An antibody Fv against a DUF370 domain-containing protein

The surface covered by the starting antibody ran from the target's N-terminal strands and their acidic connecting loop to a neighboring strand and loop on one side and a helix on the other. The target was a DUF370 domain-containing protein from Syntrophomonadaceae. All structures and effects on binding described here were computed, not measured.

Target sequence: MYMHLGDDYTVFLNEVIAIVNIDGLIDRSVKDIIDLAQAEKKLCRIGEKGKEKSLIITEQYVYLSPISSLTLFKRGHSFLGGGLLV

Starting design: VH: QVQLVQSGAEVKKPGASVKVSCKASGYNFDDRSINWVRQAPGQGLEWMGWIHPENGITNYAQKVQGRVTMTADTSTSTAYMDLRSLRSDDTAVYYCARLPDPYSDNEDYRTAVWGQGTTVTVSS VL: DIVMTQTPLSLSVTPGQPASISCKSSQSLLDDDGLTWLYWYLQKPGQPPQLLIYEVSNRASGVPDRFSGSGSGTDFTLKISRVEAEDVGIYYCMQRLIGIKTFGQGTKVEIK

The prefixes H: and L: mark the antibody's heavy and light chains, and unprefixed residues belong to the target. Numbering is sequential along each chain rather than by an antibody convention. Each variant was compared with the parent sequence, the best design up to that point.

1. H:Asp31Gln in CDR-H1, combined with H:Tyr103Arg in CDR-H3, was predicted to be strongly deleterious. The aspartate had formed a salt bridge with Arg45, and the tyrosine had rested against Ile67 and Arg75. The variant could not be placed reliably on the target. Removing a charge pair and setting one arginine beside another were both plausible causes.

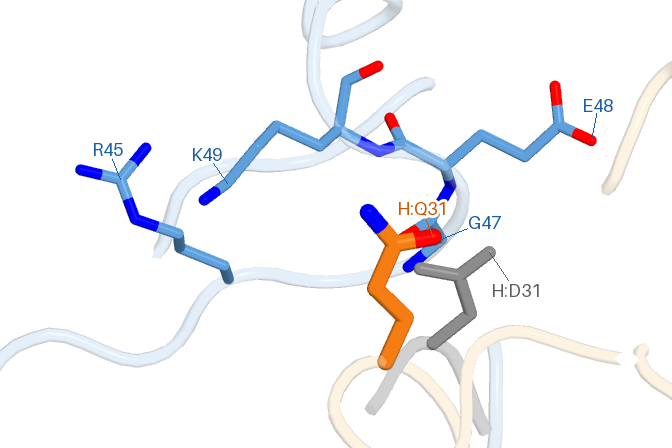
H:Asp31Gln near Arg45, Gly47 and Glu48, with the old side chain gray, the new one orange and target residues blue. The close-ups each come from a single predicted structure, whose polar contacts are dashed; a bond that most other predictions lack is treated as absent in the text.

2. The variant carrying H:Asn55Arg in CDR-H2 and H:Asp101Ser in CDR-H3 ranked far worse. The serine preserved the contacts with Asp7. The arginine still hydrogen-bonded to the Leu43 backbone but lacked the asparagine's packing against Cys44. H:Asp31 also lost its bonds to Arg45 and Gly47, suggesting a disturbance beyond the replaced residues.

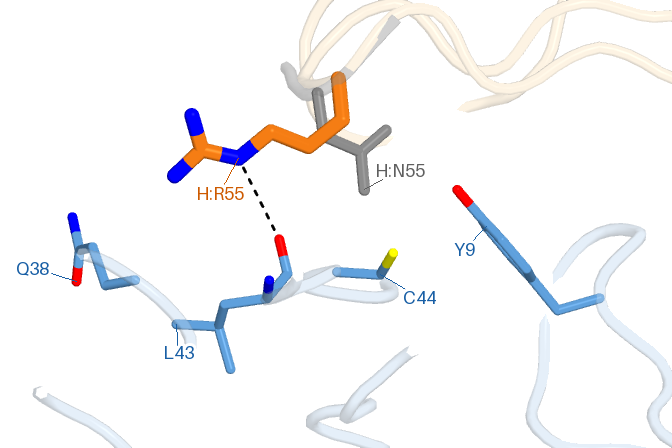
H:Asn55Arg beside Tyr9, Leu43 and Cys44.

3. H:Tyr109Ala in CDR-H3, with L:Asp31Asn in CDR-L1, was computed to be unfavorable. Alanine did not maintain the ring's contact with Glu48, and asparagine merely grazed Tyr2 and His4, adding little to the aspartate's marginal contact. H:Asn55 also stopped packing against Cys44. Surface contact thus appeared to be lost without compensation.

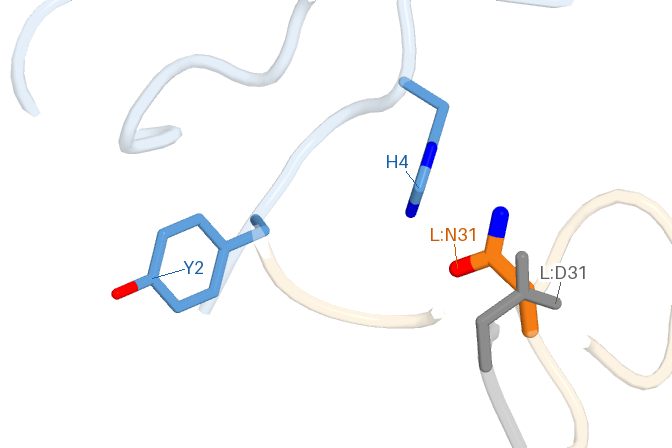
L:Asp31Asn near Tyr2 and His4.

4. The replacements H:His52Met in CDR-H2 and L:Asp33Glu in CDR-L1 were together predicted to be about neutral, and the parent sequence was retained. Methionine lay against Asp7 and Tyr9 without the histidine's hydrogen bonds to Tyr9 and the Arg45 backbone. The longer glutamate touched Thr71 instead of pairing with Arg75. Both salt bridges to Arg45 and the H:Asp31 bond to Gly47 also disappeared. The contacts did not explain why these losses were tolerated.

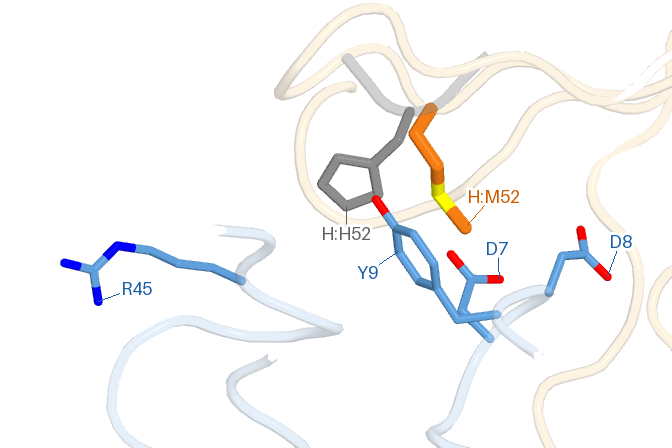
H:His52Met among Asp7, Asp8, Tyr9 and Arg45.

5. Two CDR-H3 replacements, H:Asp101Glu and H:Asn106Ser, gave an expected weaker binder. Glutamate kept the hydrogen bond to the Asp7 backbone but brought its negative charge close to that acidic side chain, probably at some cost. The short serine lost the asparagine's hydrogen bond and packing with Glu48, and H:Asp31 again lost its bonds to Arg45 and Gly47.

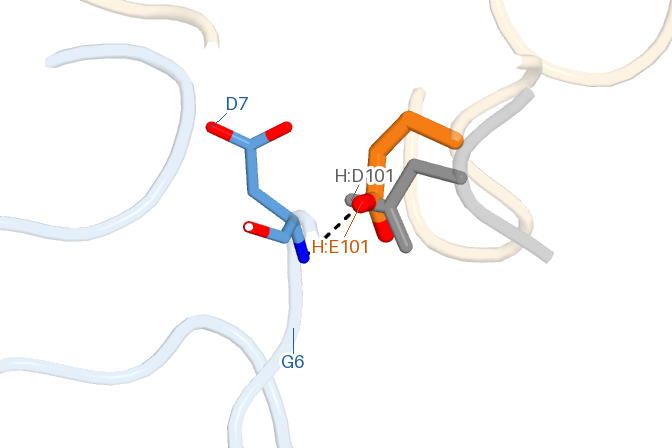
H:Asp101Glu beside Gly6 and Asp7.

6. H:Arg32Pro in CDR-H1, H:Tyr103Phe and L:Gly99Lys in CDR-L3 jointly ranked worse. Phenylalanine added His4 and Gly6 to the tyrosine's packing partners, and lysine lay against Thr10, which glycine had only brushed. Proline, however, gave up the salt bridge with Asp7, and two backbone-directed hydrogen bonds to Arg45 and Gly47 were lost. The added packing may have been too little to offset these polar losses.

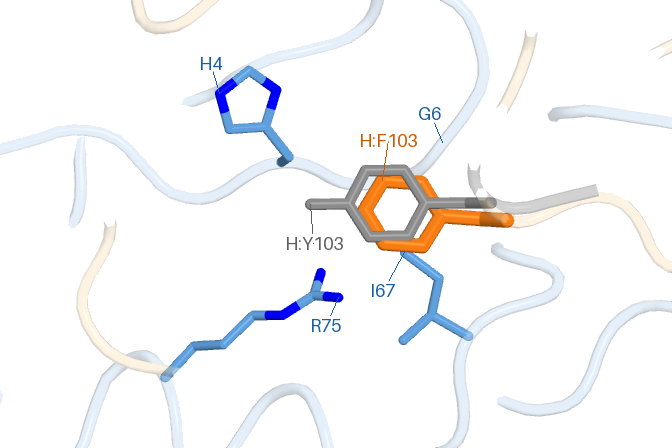
H:Tyr103Phe among His4, Gly6, Ile67 and Arg75.

7. The CDR-H1 pair H:Asp30Gly and H:Asp31Asn was predicted to be deleterious. Glycine gave up only a marginal contact with Arg45. Asparagine preserved the backbone hydrogen bond with Gly47 but could not form the salt bridge, and CDR-H2 lost its packing on Cys44. Reduced negative charge near Arg45 may have contributed, although variant 4 had tolerated losing the same bridge.

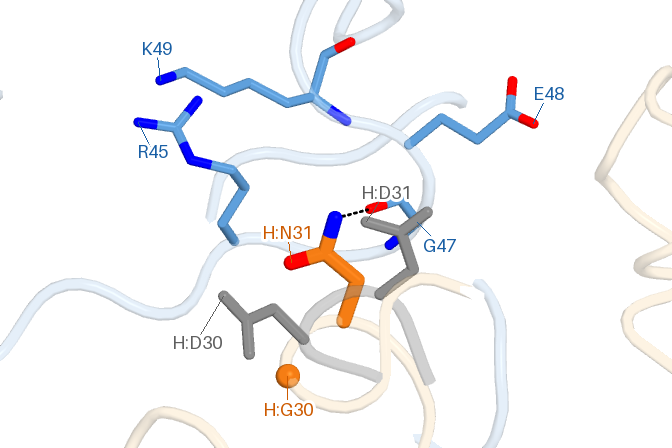
H:Asp31Asn and H:Asp30Gly near Arg45, Gly47 and Glu48.

8. H:Glu54Asn in CDR-H2, together with H:Tyr103Asp, was computed to be favorable, and the variant became the parent sequence. Asparagine exchanged a salt bridge with Arg45 for a hydrogen bond to its backbone. Aspartate kept the contact with Ile67 while adding a hydrogen bond to His4 and a salt bridge with Arg75, so a small acid seemed to suit this site. H:His52 and L:Arg96 also gained hydrogen bonds to Asp7, although bonds from H:His52 to Arg45 and L:Leu97 to His4 were lost.

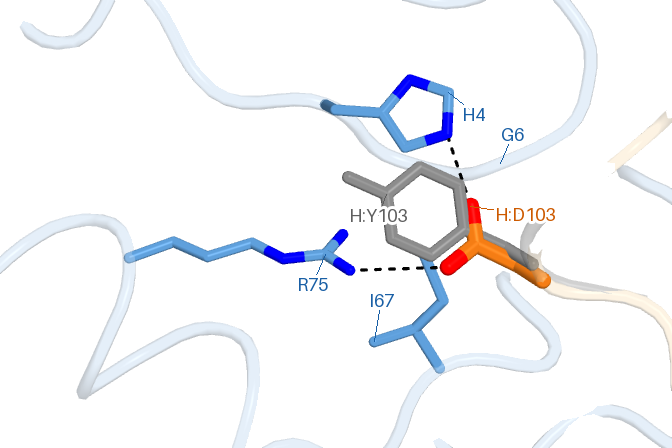
H:Tyr103Asp among His4, Gly6, Ile67 and Arg75.

9. With H:Asp31Leu and H:Arg32Gly, the design ranked far worse, and no dependable binding arrangement emerged. The original residues had paired with Arg45 and Asp7, respectively, matching adjacent opposite charges. Neither leucine nor glycine could do so, and glycine may also have loosened the loop.

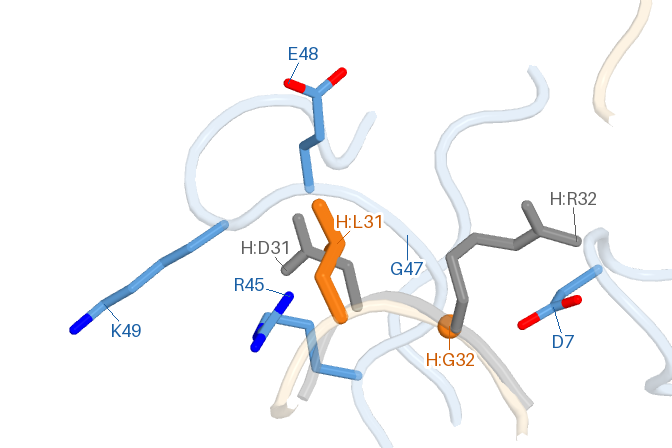
H:Asp31Leu and H:Arg32Gly laid onto the parent's pose, near Asp7, Arg45, Gly47 and Glu48.

10. H:Ile57Arg in CDR-H2, combined with L:Asp31Tyr, produced an expected stronger binder, and both replacements were carried forward. Arginine preserved the isoleucine's packing against Tyr9, Cys44 and Tyr61, while its length allowed a hydrogen bond to Tyr63. Where aspartate had made no lasting contact, tyrosine lay against His4 and Arg75 and hydrogen-bonded to the His4 backbone. Either extension of the interface could have helped, despite L:Asp33 no longer packing on Arg75.

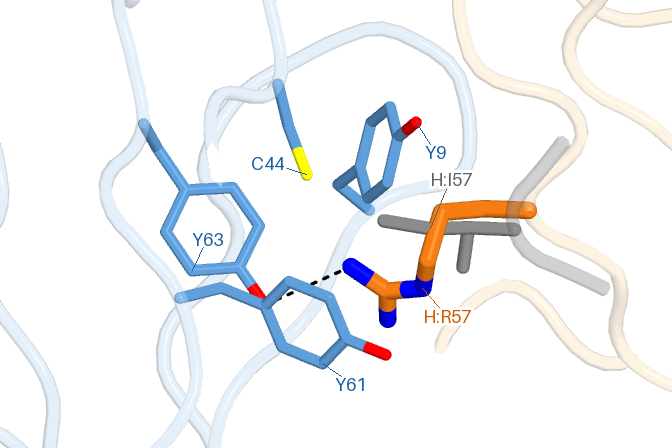
H:Ile57Arg against Tyr9, Cys44, Tyr61 and Tyr63.

11. The combination of H:Asn54Ser, H:Tyr109Arg and L:Asp32Glu in CDR-L1 was predicted to be beneficial and became the parent sequence. Serine kept the hydrogen bond to the Arg45 backbone. Arginine lost the tyrosine's contact with Glu48, showing that this contact was dispensable here. Glutamate, one methylene longer than aspartate, packed against Arg75 rather than grazing it. H:Asp103 also gained packing on His4 and bonded to the Asp7 backbone in place of H:Asp101. The gain may have come from this closer fit around His4 and Arg75.

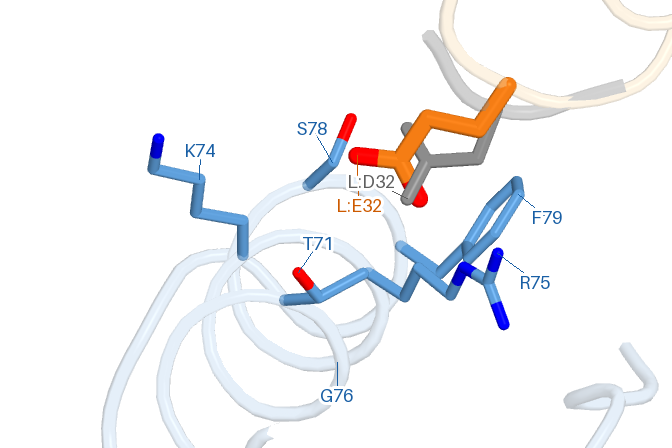
L:Asp32Glu near Lys74, Arg75 and Ser78.

12. The reversions H:Asp103Tyr and L:Glu32Asp were computed to be unfavorable. Tyrosine packed against His4, Ile67 and Arg75 but lacked the aspartate's hydrogen bonds to His4 and the Asp7 backbone. The shorter light-chain acid only skimmed Met1 and Arg75, and L:Arg96 lost its bond to Asp7. The result supported the two acids as a pair without separating their contributions.

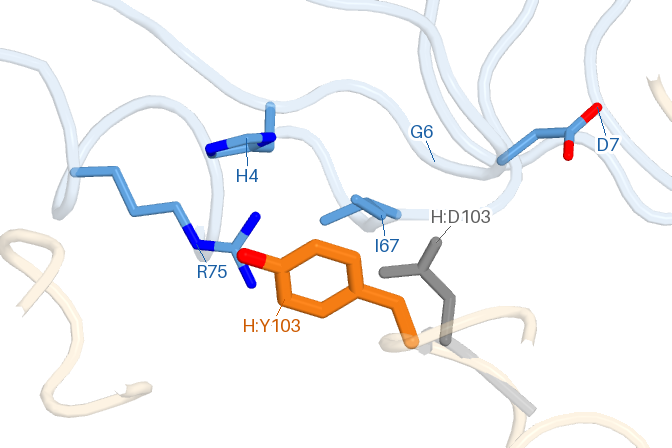
H:Asp103Tyr among His4, Asp7, Ile67 and Arg75.

13. H:Ser33His in CDR-H1, paired with H:Asp103Tyr, was predicted to be strongly deleterious. The complex could not be modelled with confidence. Serine had hydrogen-bonded to both Asp7 and Asp8, where a bulky imidazole might not fit. The milder decline in variant 12, which shared the tyrosine, pointed toward the histidine, although the variants also differed at L:32.

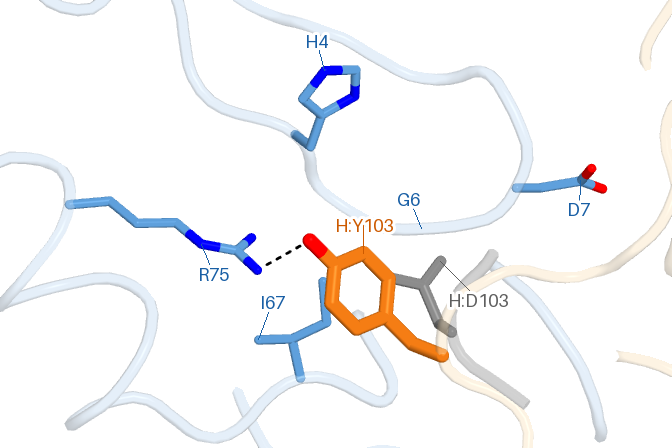
H:Asp103Tyr near His4, Gly6, Asp7 and Arg75.

14. The variant with H:Ser54Thr and L:Arg96Glu in CDR-L3 ranked far worse, and its position on the target was uncertain. Serine had bonded to the Arg45 backbone, and threonine retained a hydroxyl. The charge reversal was the likelier cause: arginine had paired with Asp8 and bonded to the Asp7 backbone, whereas glutamate would face two like charges.

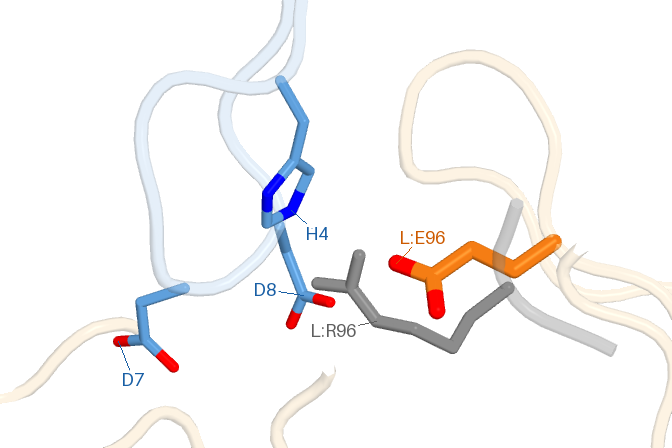
L:Arg96Glu near His4, Asp7 and Asp8.

15. H:Asn35Gly in CDR-H1, with H:Arg57Gln, was expected to give a much weaker binder. Glycine removed a hydrogen bond to Asp8. Glutamine touched only Tyr9, losing the arginine's contacts with Tyr61 and Tyr63. H:Asp103 regained a salt bridge with Arg75, absent from the parent, but lost its hold on His4. That bridge evidently could not make up for the combined losses.

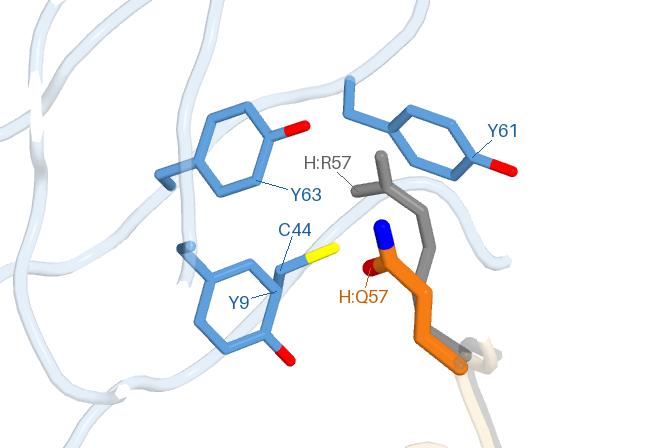
H:Arg57Gln near Tyr9, Tyr61 and Tyr63.

The best design was variant 11, which ranked far above the start and had a confidently predicted interface. It carried H:Glu54Ser, H:Ile57Arg, H:Tyr103Asp, H:Tyr109Arg, L:Asp31Tyr and L:Asp32Glu.

Final design: VH: QVQLVQSGAEVKKPGASVKVSCKASGYNFDDRSINWVRQAPGQGLEWMGWIHPSNGRTNYAQKVQGRVTMTADTSTSTAYMDLRSLRSDDTAVYYCARLPDPDSDNEDRRTAVWGQGTTVTVSS VL: DIVMTQTPLSLSVTPGQPASISCKSSQSLLYEDGLTWLYWYLQKPGQPPQLLIYEVSNRASGVPDRFSGSGSGTDFTLKISRVEAEDVGIYYCMQRLIGIKTFGQGTKVEIK

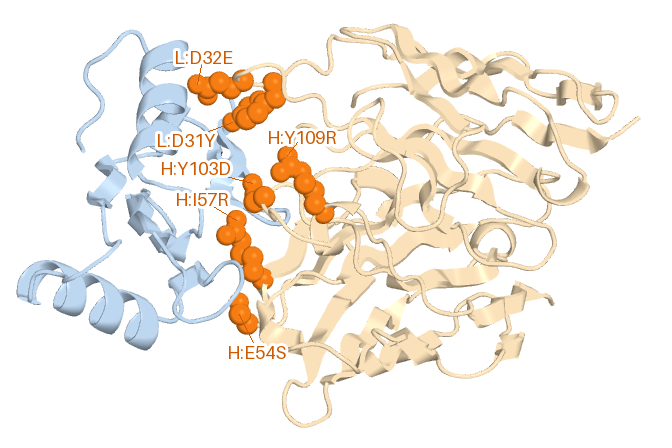
The final complex, with the target pale blue, the binder pale orange and side chains differing from the start as orange spheres.

Because replacements were always combined, the preferences at single positions remained inferences. Above all, the predictions favored surrounding Asp7 and Asp8 with positive charges (H:Arg32, L:Arg96, L:Lys101) and compact hydrogen-bond donors (H:Ser33, H:Asn35). At Arg45 and Gly47, they favored an aspartate at H:31, with a small polar residue at H:54 bonding to the Arg45 backbone. The aromatic patch of Tyr9, Tyr61 and Tyr63 suited H:Trp50 against Tyr9 and a long side chain at H:57 able both to pack and to hydrogen-bond. Around His4 and Arg75, the favored set was a short acid at H:103, a tyrosine at L:31 and a longer acid at L:32.

The predictions disfavored variants that stripped charge from H:31 or H:32, enlarged H:33, removed the H:35 side chain while shortening H:57, or placed like charges against Asp7, Asp8 or Arg75.